The binder covered a largely helical surface of the chromosome partitioning protein ParA from Gammaproteobacteria, where leucine, alanine and valine side chains lay among charged and polar ones.

Target sequence: MPEQQLRAQLEALQQTLDDPEFDLSAEERRSLEELANNLEARLLVSEANEESVADPSLADGINLLVEDFAERYPTLSATLRNVVQTLSNMGI

Starting antibody Fv: VH: QVQLVQSGAEVKKPGSSVKVSCKASGGDFVYQLIHWVRQAPGQGLEWIGRILPLYNLLNYNQKFKGRATITADKSTSTAYMELSSLRSEDTAVYYCARLPSYFLRRRDYWGQGTLVTVSS VL: QIQLTQSPSSLSASVGDRVTITCSASSSVKSVYWYQQKPGKAPKAWIYYTNKLASGVPSRFSGSGSGTDYTLTISSLQPEDFATYYCQQEEGQPITFGGGTKVEIK

This is the structural model for those sequences.
Amino acid sequence: MPEQQLRAQLEALQQTLDDPEFDLSAEERRSLEELANNLEARLLVSEANEESVADPSLADGINLLVEDFAERYPTLSATLRNVVQTLSNMGI
Amino acid sequence: QVQLVQSGAEVKKPGSSVKVSCKASGGDFVYQLIHWVRQAPGQGLEWIGRILPLYNLLNYNQKFKGRATITADKSTSTAYMELSSLRSEDTAVYYCARLPSYFLRRRDYWGQGTLVTVSS
Amino acid sequence: QIQLTQSPSSLSASVGDRVTITCSASSSVKSVYWYQQKPGKAPKAWIYYTNKLASGVPSRFSGSGSGTDYTLTISSLQPEDFATYYCQQEEGQPITFGGGTKVEIK
């Protein structure tokens, strides 16, 4: 189920933000925190059985992060790629 | 950086209403879960409720559900909390805030607080 | 609703003292948050998820606990630590806070 996938992806993202082994710049940290806030909001809307509004710029922003992390943190990059797919599956 | 700026202090009579504003800047307002918390003089913190502006998704502390109305105006990035049928025990500083959650240990942001004084 | 009882309600301590504040929940919760508040200021998140320090919080602070019993400990009290500390839970609705513990200089 897309909600379960999104929940797992949100947890993985929070673990990245908490993990000191990830050497994130202030800008990178802010971008991931903003993404995490967006994903939590989308999850809350889905769990309340409300239909979420599509936001094409969200996918574009995530894909930039996928590229930025592809070499340094390939697992994080893969998680971000999966987020784009999950949001697409939810009609976002 | 997220910033929350609240409206100024108010003095109200019992039985009237107050509406406190909370203007957000930084980040994307529709995805920001905005909480309202009050603190009576010399007392602790009391959660009133929260709003997610994306679909006006609301949760209220049941203690306030009949008296508190939380709204958001997406066009001005402003959340509001209105409290009706005021009594002296409603005298408090009212805060809007972005709080941490179970999944997100995000940085909290608080407004500066709005003193509402209810006196006859 | 889940009530949080903090103890003590206030304490006086000297710089360098070890200080322990407790937060007792009326039913089991998975974690608590701790906030620091200075007079005239809004609260600030201090400890997340029982034991994770917020950014910029000195390592002399620690948190622990599980179930119904949680603690905040300051290993060597400093002048800037004099404040009121609140615990919070979000396991149940409504979100609730403890009554606060005021830490004062002796």

All structures and outcomes described here were computed, and none was measured in an assay. Binder residues are labelled heavy or light and numbered sequentially along each chain. Each design was compared with its parent sequence, the best up to that point.

## Design 1: heavy Y31N and Y55W

Heavy Tyr31 in CDR-H1 lay against target Asn38, Ala41 and Arg42, hydrogen bonding to the arginine. Heavy Tyr55 in CDR-H2 covered target Val45 and the Glu50–Val53 loop. The Y31N/Y55W form was predicted to perform worse than the parent sequence. It could not be placed reliably, and neither mutation could be singled out.

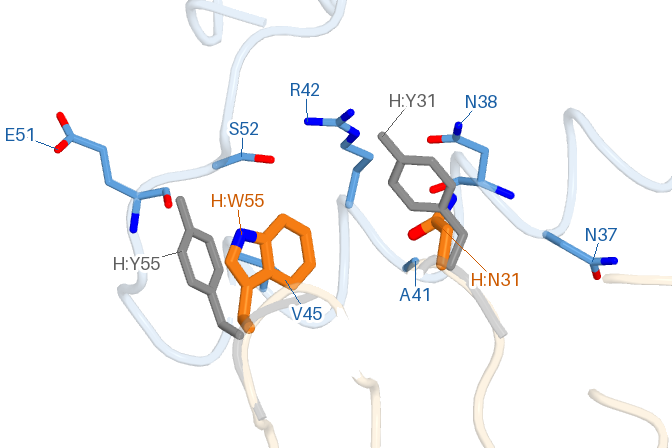
Heavy Y31N and Y55W overlaid on the parent pose near target Asn38, Arg42 and Val45, with old side chains gray, new ones orange and target residues blue. Dashes in these pictures mark polar contacts in a single prediction; the text goes by what most predictions agree on, which may be fewer bonds.

## Design 2: heavy F103A

Heavy Phe103 in CDR-H3 contacted target Arg7, Leu10 and Glu11. With F103A, the binder was expected to bind about equally well. Alanine touched target Glu40, and heavy Tyr102 now reached target Arg7, so rearranged loop contacts may have offset the missing ring.

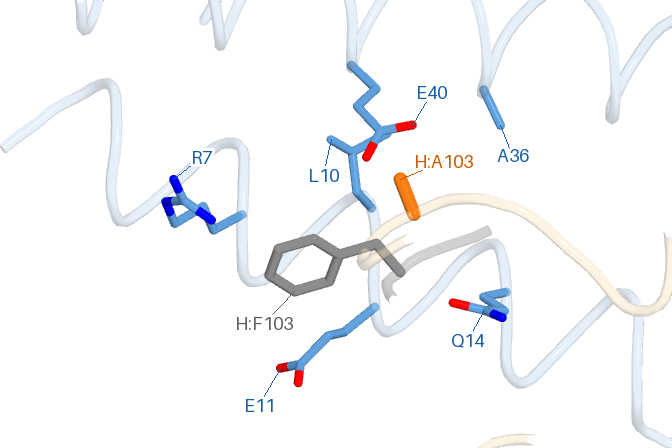
Heavy F103A near target Arg7, Leu10, Glu11 and Glu40.

## Design 3: heavy G27K and Y31M

In CDR-H1, heavy Gly27 grazed target Glu34, while heavy Tyr31 rested on target Asn38, Ala41 and Arg42. With G27K and Y31M, predicted affinity fell. No dependable model of the complex emerged to show why.

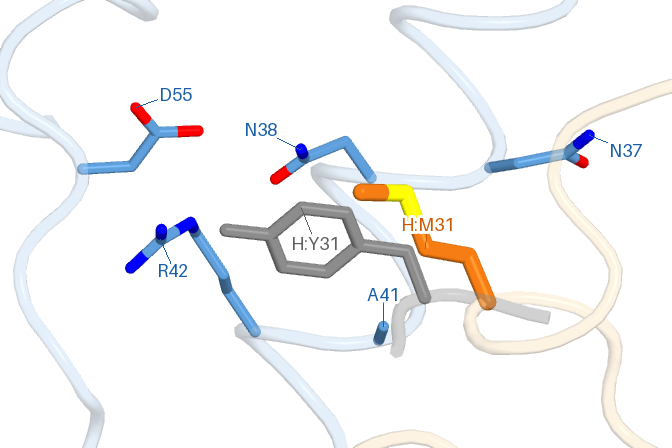
Heavy Y31M near target Asn38, Ala41 and Arg42.

## Design 4: heavy Y31R and R105H

Heavy Tyr31 hydrogen bonded to target Arg42, and heavy Arg105 in CDR-H3 contacted target Gln14 and formed a salt bridge with Asp18. Relative to the parent sequence, Y31R with R105H was predicted to bind far worse. Its pose was uncertain. Repulsion between heavy Arg31 and target Arg42 was plausible, but this design did not separate the mutations.

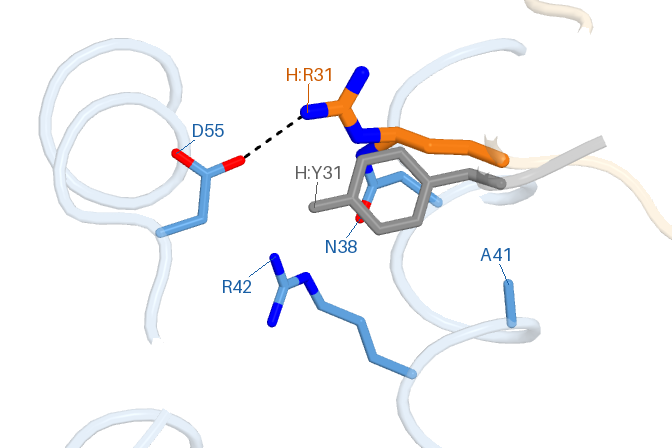
Heavy Y31R near target Asn38, Arg42 and Asp55.

## Design 5: heavy Y31T

Threonine replaced the heavy Tyr31 ring that spanned target Asn38, Ala41 and Arg42. When Y31T was introduced, the modelled complex was about as tight as before. Threonine touched only target Ala41, suggesting that the ring and its hydrogen bond were dispensable here.

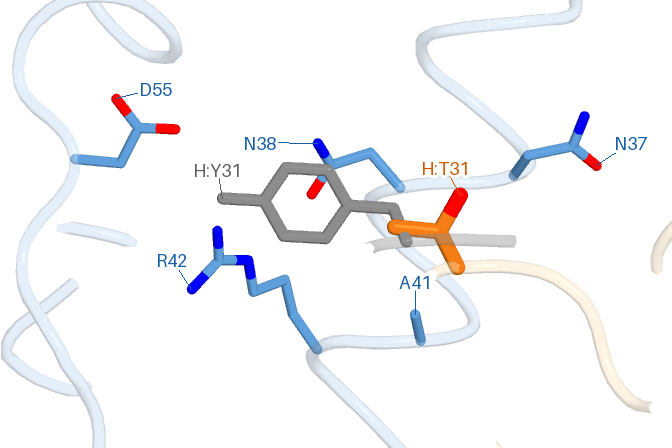
Heavy Y31T near target Asn38, Ala41 and Arg42.

## Design 6: heavy L54Y

Heavy Leu54 in CDR-H2 made a nonpolar contact with target Val45. Computed affinity following L54Y turned out far lower. No reliable pose was obtained, although the longer, rigid tyrosine may have crowded a site that accommodated leucine.

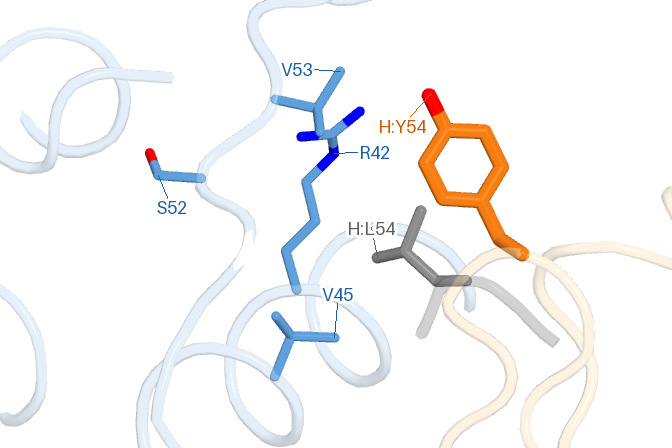
Heavy L54Y near target Arg42, Val45 and Val53.

## Design 7: heavy F103Y and R105H

Heavy Phe103 lay against target Arg7, Leu10 and Glu11, while heavy Arg105 engaged target Gln14 and Asp18. The F103Y/R105H form was predicted to perform better and became the parent sequence. Tyrosine contacted target Arg7, Leu43 and Leu44, and histidine kept the backbone hydrogen bond to target Gln14 but lost the salt bridge. Packing against the two leucines may have helped, though neither mutation was tested alone.

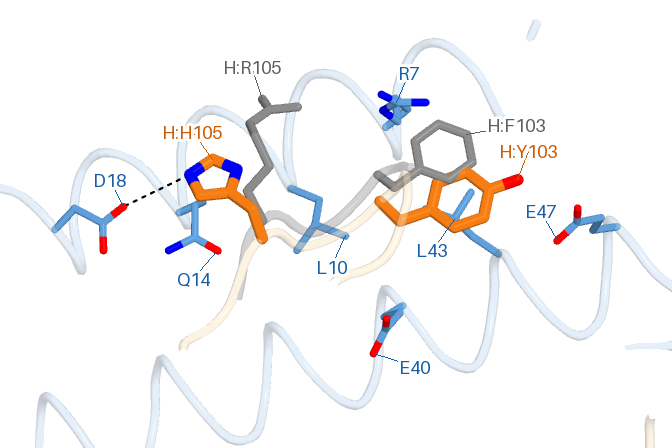
Heavy F103Y and R105H near target Arg7, Gln14, Asp18 and Leu43, with the previous binder overlaid on the new pose.

## Design 8: heavy Y103H

Heavy Tyr103 covered target Arg7, Leu43 and Leu44. With Y103H, the binder was expected to bind about equally well, and tyrosine was retained. Histidine lost target Leu44 but hydrogen bonded to Arg7 and Glu47, perhaps an even trade of packing for polar contacts.

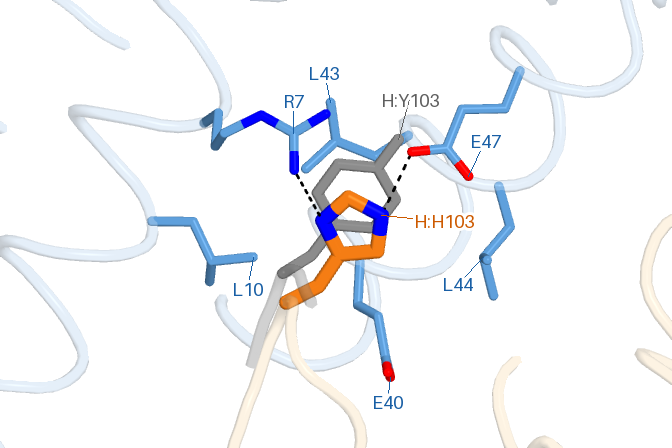
Heavy Y103H near target Arg7, Leu43, Leu44 and Glu47.

## Design 9: heavy Y102K

Heavy Tyr102 in CDR-H3 rested against target Arg7. With Y102K, predicted affinity rose sharply, and the mutation was carried forward. Lysine formed a salt bridge with target Glu47 and a backbone hydrogen bond to Arg7, and heavy Tyr103 gained a hydrogen bond to the same glutamate. Pairing that carboxylate with a positive charge probably contributed to the gain.

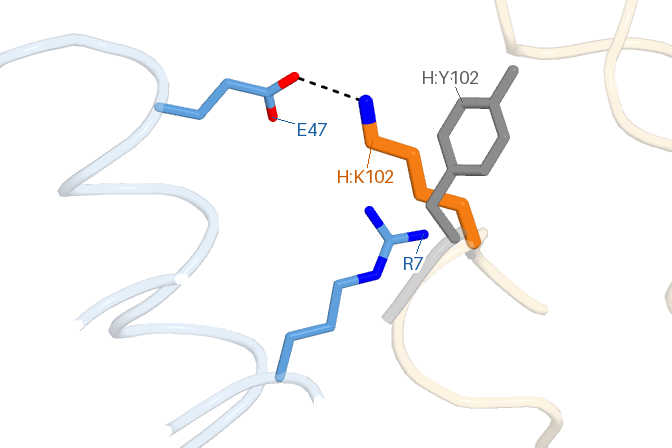
Heavy Y102K with target Arg7 and Glu47.

## Design 10: heavy Y31H and L57F

Heavy Tyr31 now contacted target Asn37, Asn38 and Ala41, and heavy Leu57 in CDR-H2 lay on target Leu44 and Ala48. Relative to the parent sequence, Y31H with L57F was predicted to bind worse. Histidine lost target Ala41, while phenylalanine exchanged target Leu44 for Val45 and Glu50. Either loss of nonpolar contact could have been responsible.

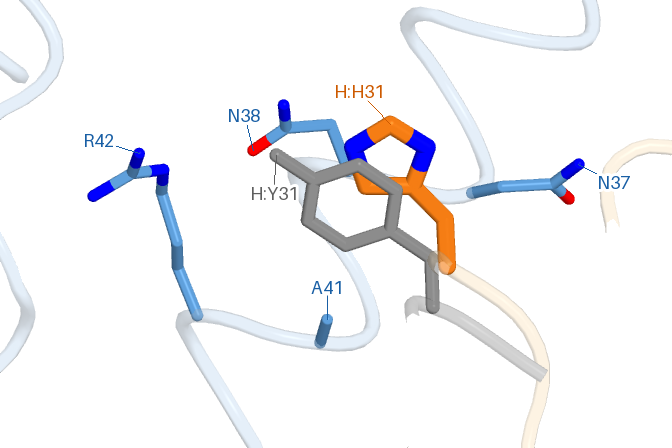
Heavy Y31H near target Asn37, Asn38 and Ala41.

## Design 11: heavy R50W

Heavy Arg50 in CDR-H2 only brushed target Leu44. When R50W was introduced, the modelled complex was weaker. Tryptophan made no consistent target contact, and the contacts did not explain the decline.

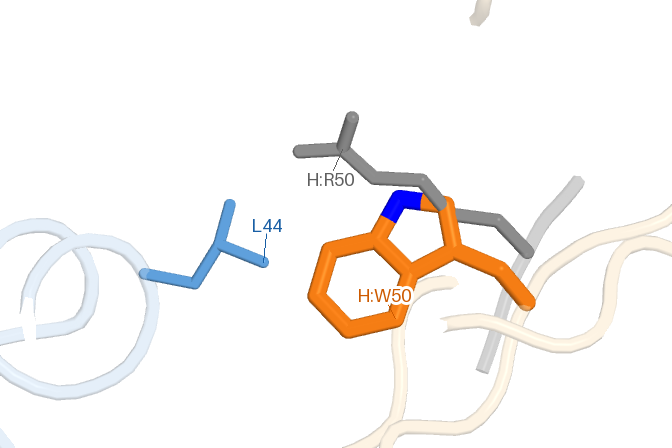
Heavy R50W with target Leu44.

## Design 12: heavy R98Y

Heavy Arg98, at the base of CDR-H3, made marginal contact with target Asn37. Computed affinity following R98Y turned out lower. Tyrosine did not engage the target steadily, and heavy Tyr31, Lys102 and Tyr103 lost hydrogen bonds to it. The arginine may therefore have helped position the binding loops.

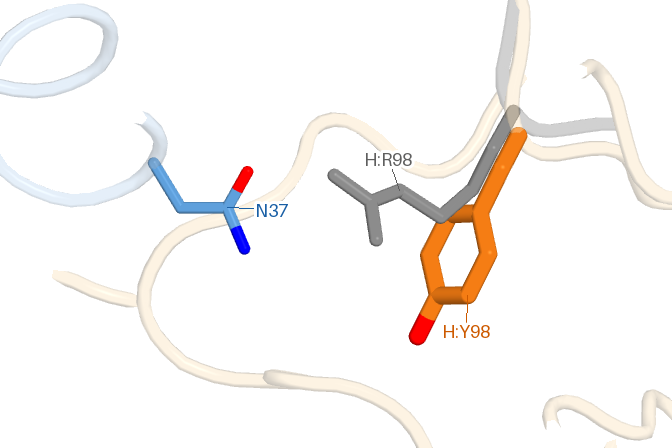
Heavy R98Y with target Asn37.

## Design 13: heavy S101H and Y103E

Heavy Ser101 in CDR-H3 hydrogen bonded to target Glu40, while heavy Tyr103 engaged target Arg7, Leu43, Leu44 and Glu47. The S101H/Y103E form was predicted to perform far worse than the parent sequence. Its placement was unresolved. Histidine may have been too bulky, or the new glutamate may have been repelled by target Glu40 and Glu47.

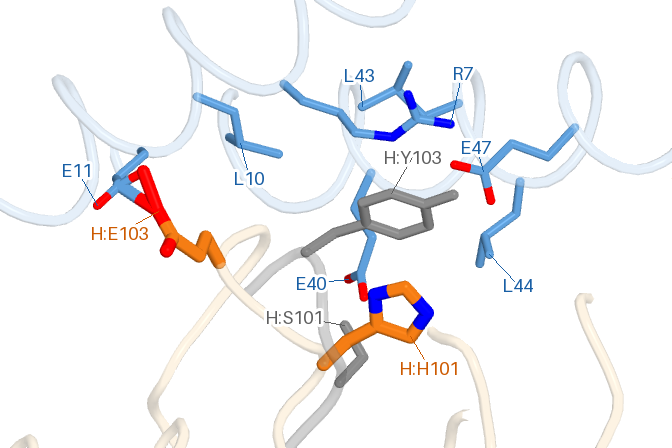
Heavy S101H and Y103E near target Arg7, Glu40, Leu43 and Glu47.

## Design 14: heavy L104N

Heavy Leu104 in CDR-H3 sat against target Gln14, Ala36 and Glu40. With L104N, the binder was expected to bind far worse. Asparagine hydrogen bonded to target Asn37 and Glu40 but lost Gln14 and Ala36. An amide must shed water to form such bonds, which probably made them a poor substitute for leucine's packing.

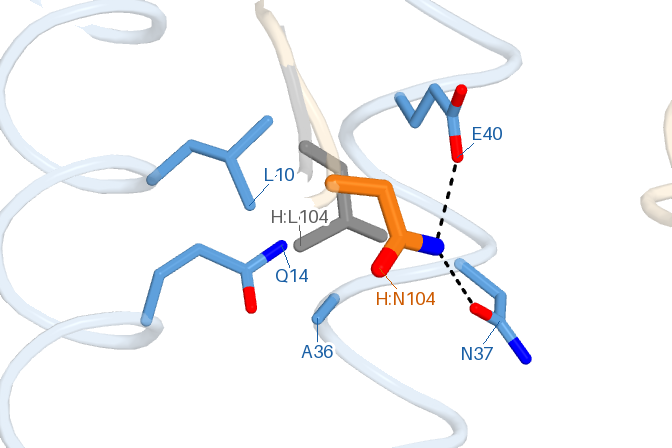
Heavy L104N near target Gln14, Ala36, Asn37 and Glu40.

## Design 15: light E90D

Light Glu90 in CDR-L3 had no persistent target contact. With E90D, predicted affinity stayed about where it was, and the parent sequence was kept. Aspartate also lacked steady contact, as expected for a conservative change outside the interface.

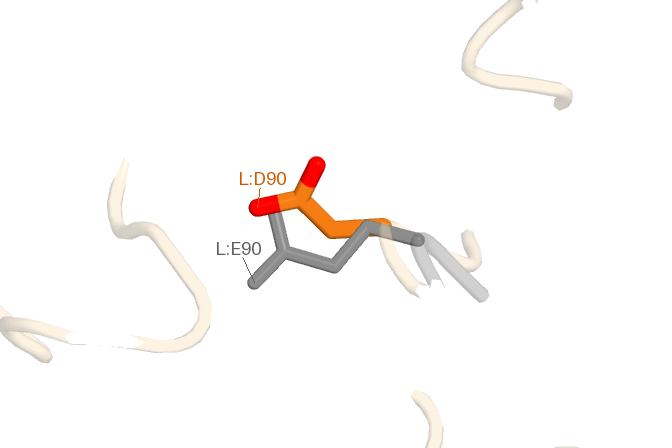
Light E90D, with no target residue close enough to be drawn.

## Design 16: heavy Y55V

In the current parent sequence, heavy Tyr55 contacted only target Val45. Relative to that parent, Y55V was predicted to bind better and was carried forward. Valine preserved the contact, while heavy Leu54 reached target Val53 and heavy Tyr31 hydrogen bonded to target Asp55. The smaller nonpolar side chain may have let this target loop settle closer.

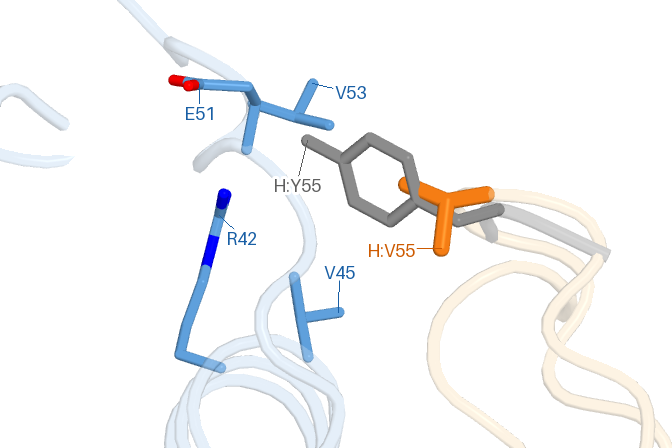
Heavy Y55V near target Arg42, Val45, Glu51 and Val53.

## Design 17: heavy L104N with heavy Val55 present

Heavy Leu104 still lay against target Gln14, Ala36 and Glu40. When L104N was introduced into this parent, the modelled complex was far weaker. Asparagine again hydrogen bonded to target Asn37 and Glu40, but leucine's packing disappeared, as did the salt bridge from heavy Lys102 to target Glu47. Leucine probably helped anchor CDR-H3.

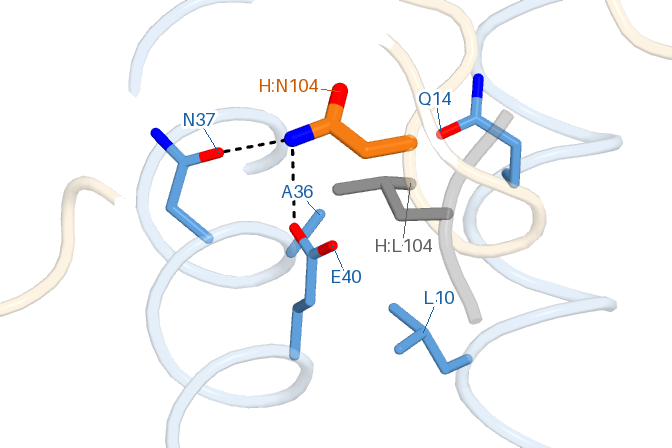
Heavy L104N near target Leu10, Gln14, Ala36, Asn37 and Glu40.

## Final sequence and target preferences

Design 16 was the best overall. It carried heavy Y55V, Y102K, F103Y and R105H, had a confidently modelled interface, and was predicted to bind far better than the starting Fv.

Final sequence: VH: QVQLVQSGAEVKKPGSSVKVSCKASGGDFVYQLIHWVRQAPGQGLEWIGRILPLVNLLNYNQKFKGRATITADKSTSTAYMELSSLRSEDTAVYYCARLPSKYLHRRDYWGQGTLVTVSS VL: QIQLTQSPSSLSASVGDRVTITCSASSSVKSVYWYQQKPGKAPKAWIYYTNKLASGVPSRFSGSGSGTDYTLTISSLQPEDFATYYCQQEEGQPITFGGGTKVEIK

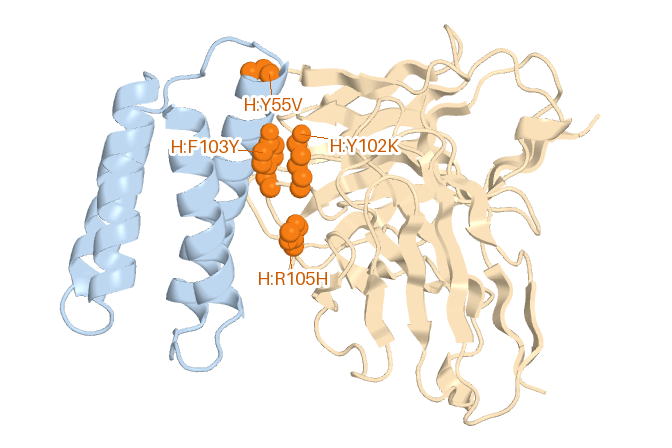
The final complex, with the target pale blue, the binder pale orange and side chains that differ from the start as orange spheres.

The predictions favored a heavy-chain interface that combined nonpolar packing with a well-placed charge. In CDR-H3, the clearest preferences were lysine at heavy 102, opposite target Glu47, and leucine at heavy 104, against target Gln14, Ala36 and Glu40. Heavy 103 tolerated several neutral side chains, and the benefit of its tyrosine was seen only together with heavy His105. Heavy Ser101 supplied a hydrogen bond to target Glu40.

Along target Ala41, Leu44, Val45, Ala48 and Val53, the favored side chains were aliphatic: leucine at heavy 54 and valine at heavy 55, alongside heavy Leu33, Leu52 and Leu57, which were never varied alone. Heavy 31 accepted tyrosine or threonine.

The predictions disfavored asparagine at heavy 104, tyrosine at heavy 54, and the aromatic replacements tried for heavy Arg50 and Arg98, despite those arginines' slight contacts. Paired mutations suggested, less firmly, avoiding positive charge beside target Arg42 and negative charge near target Glu40 and Glu47.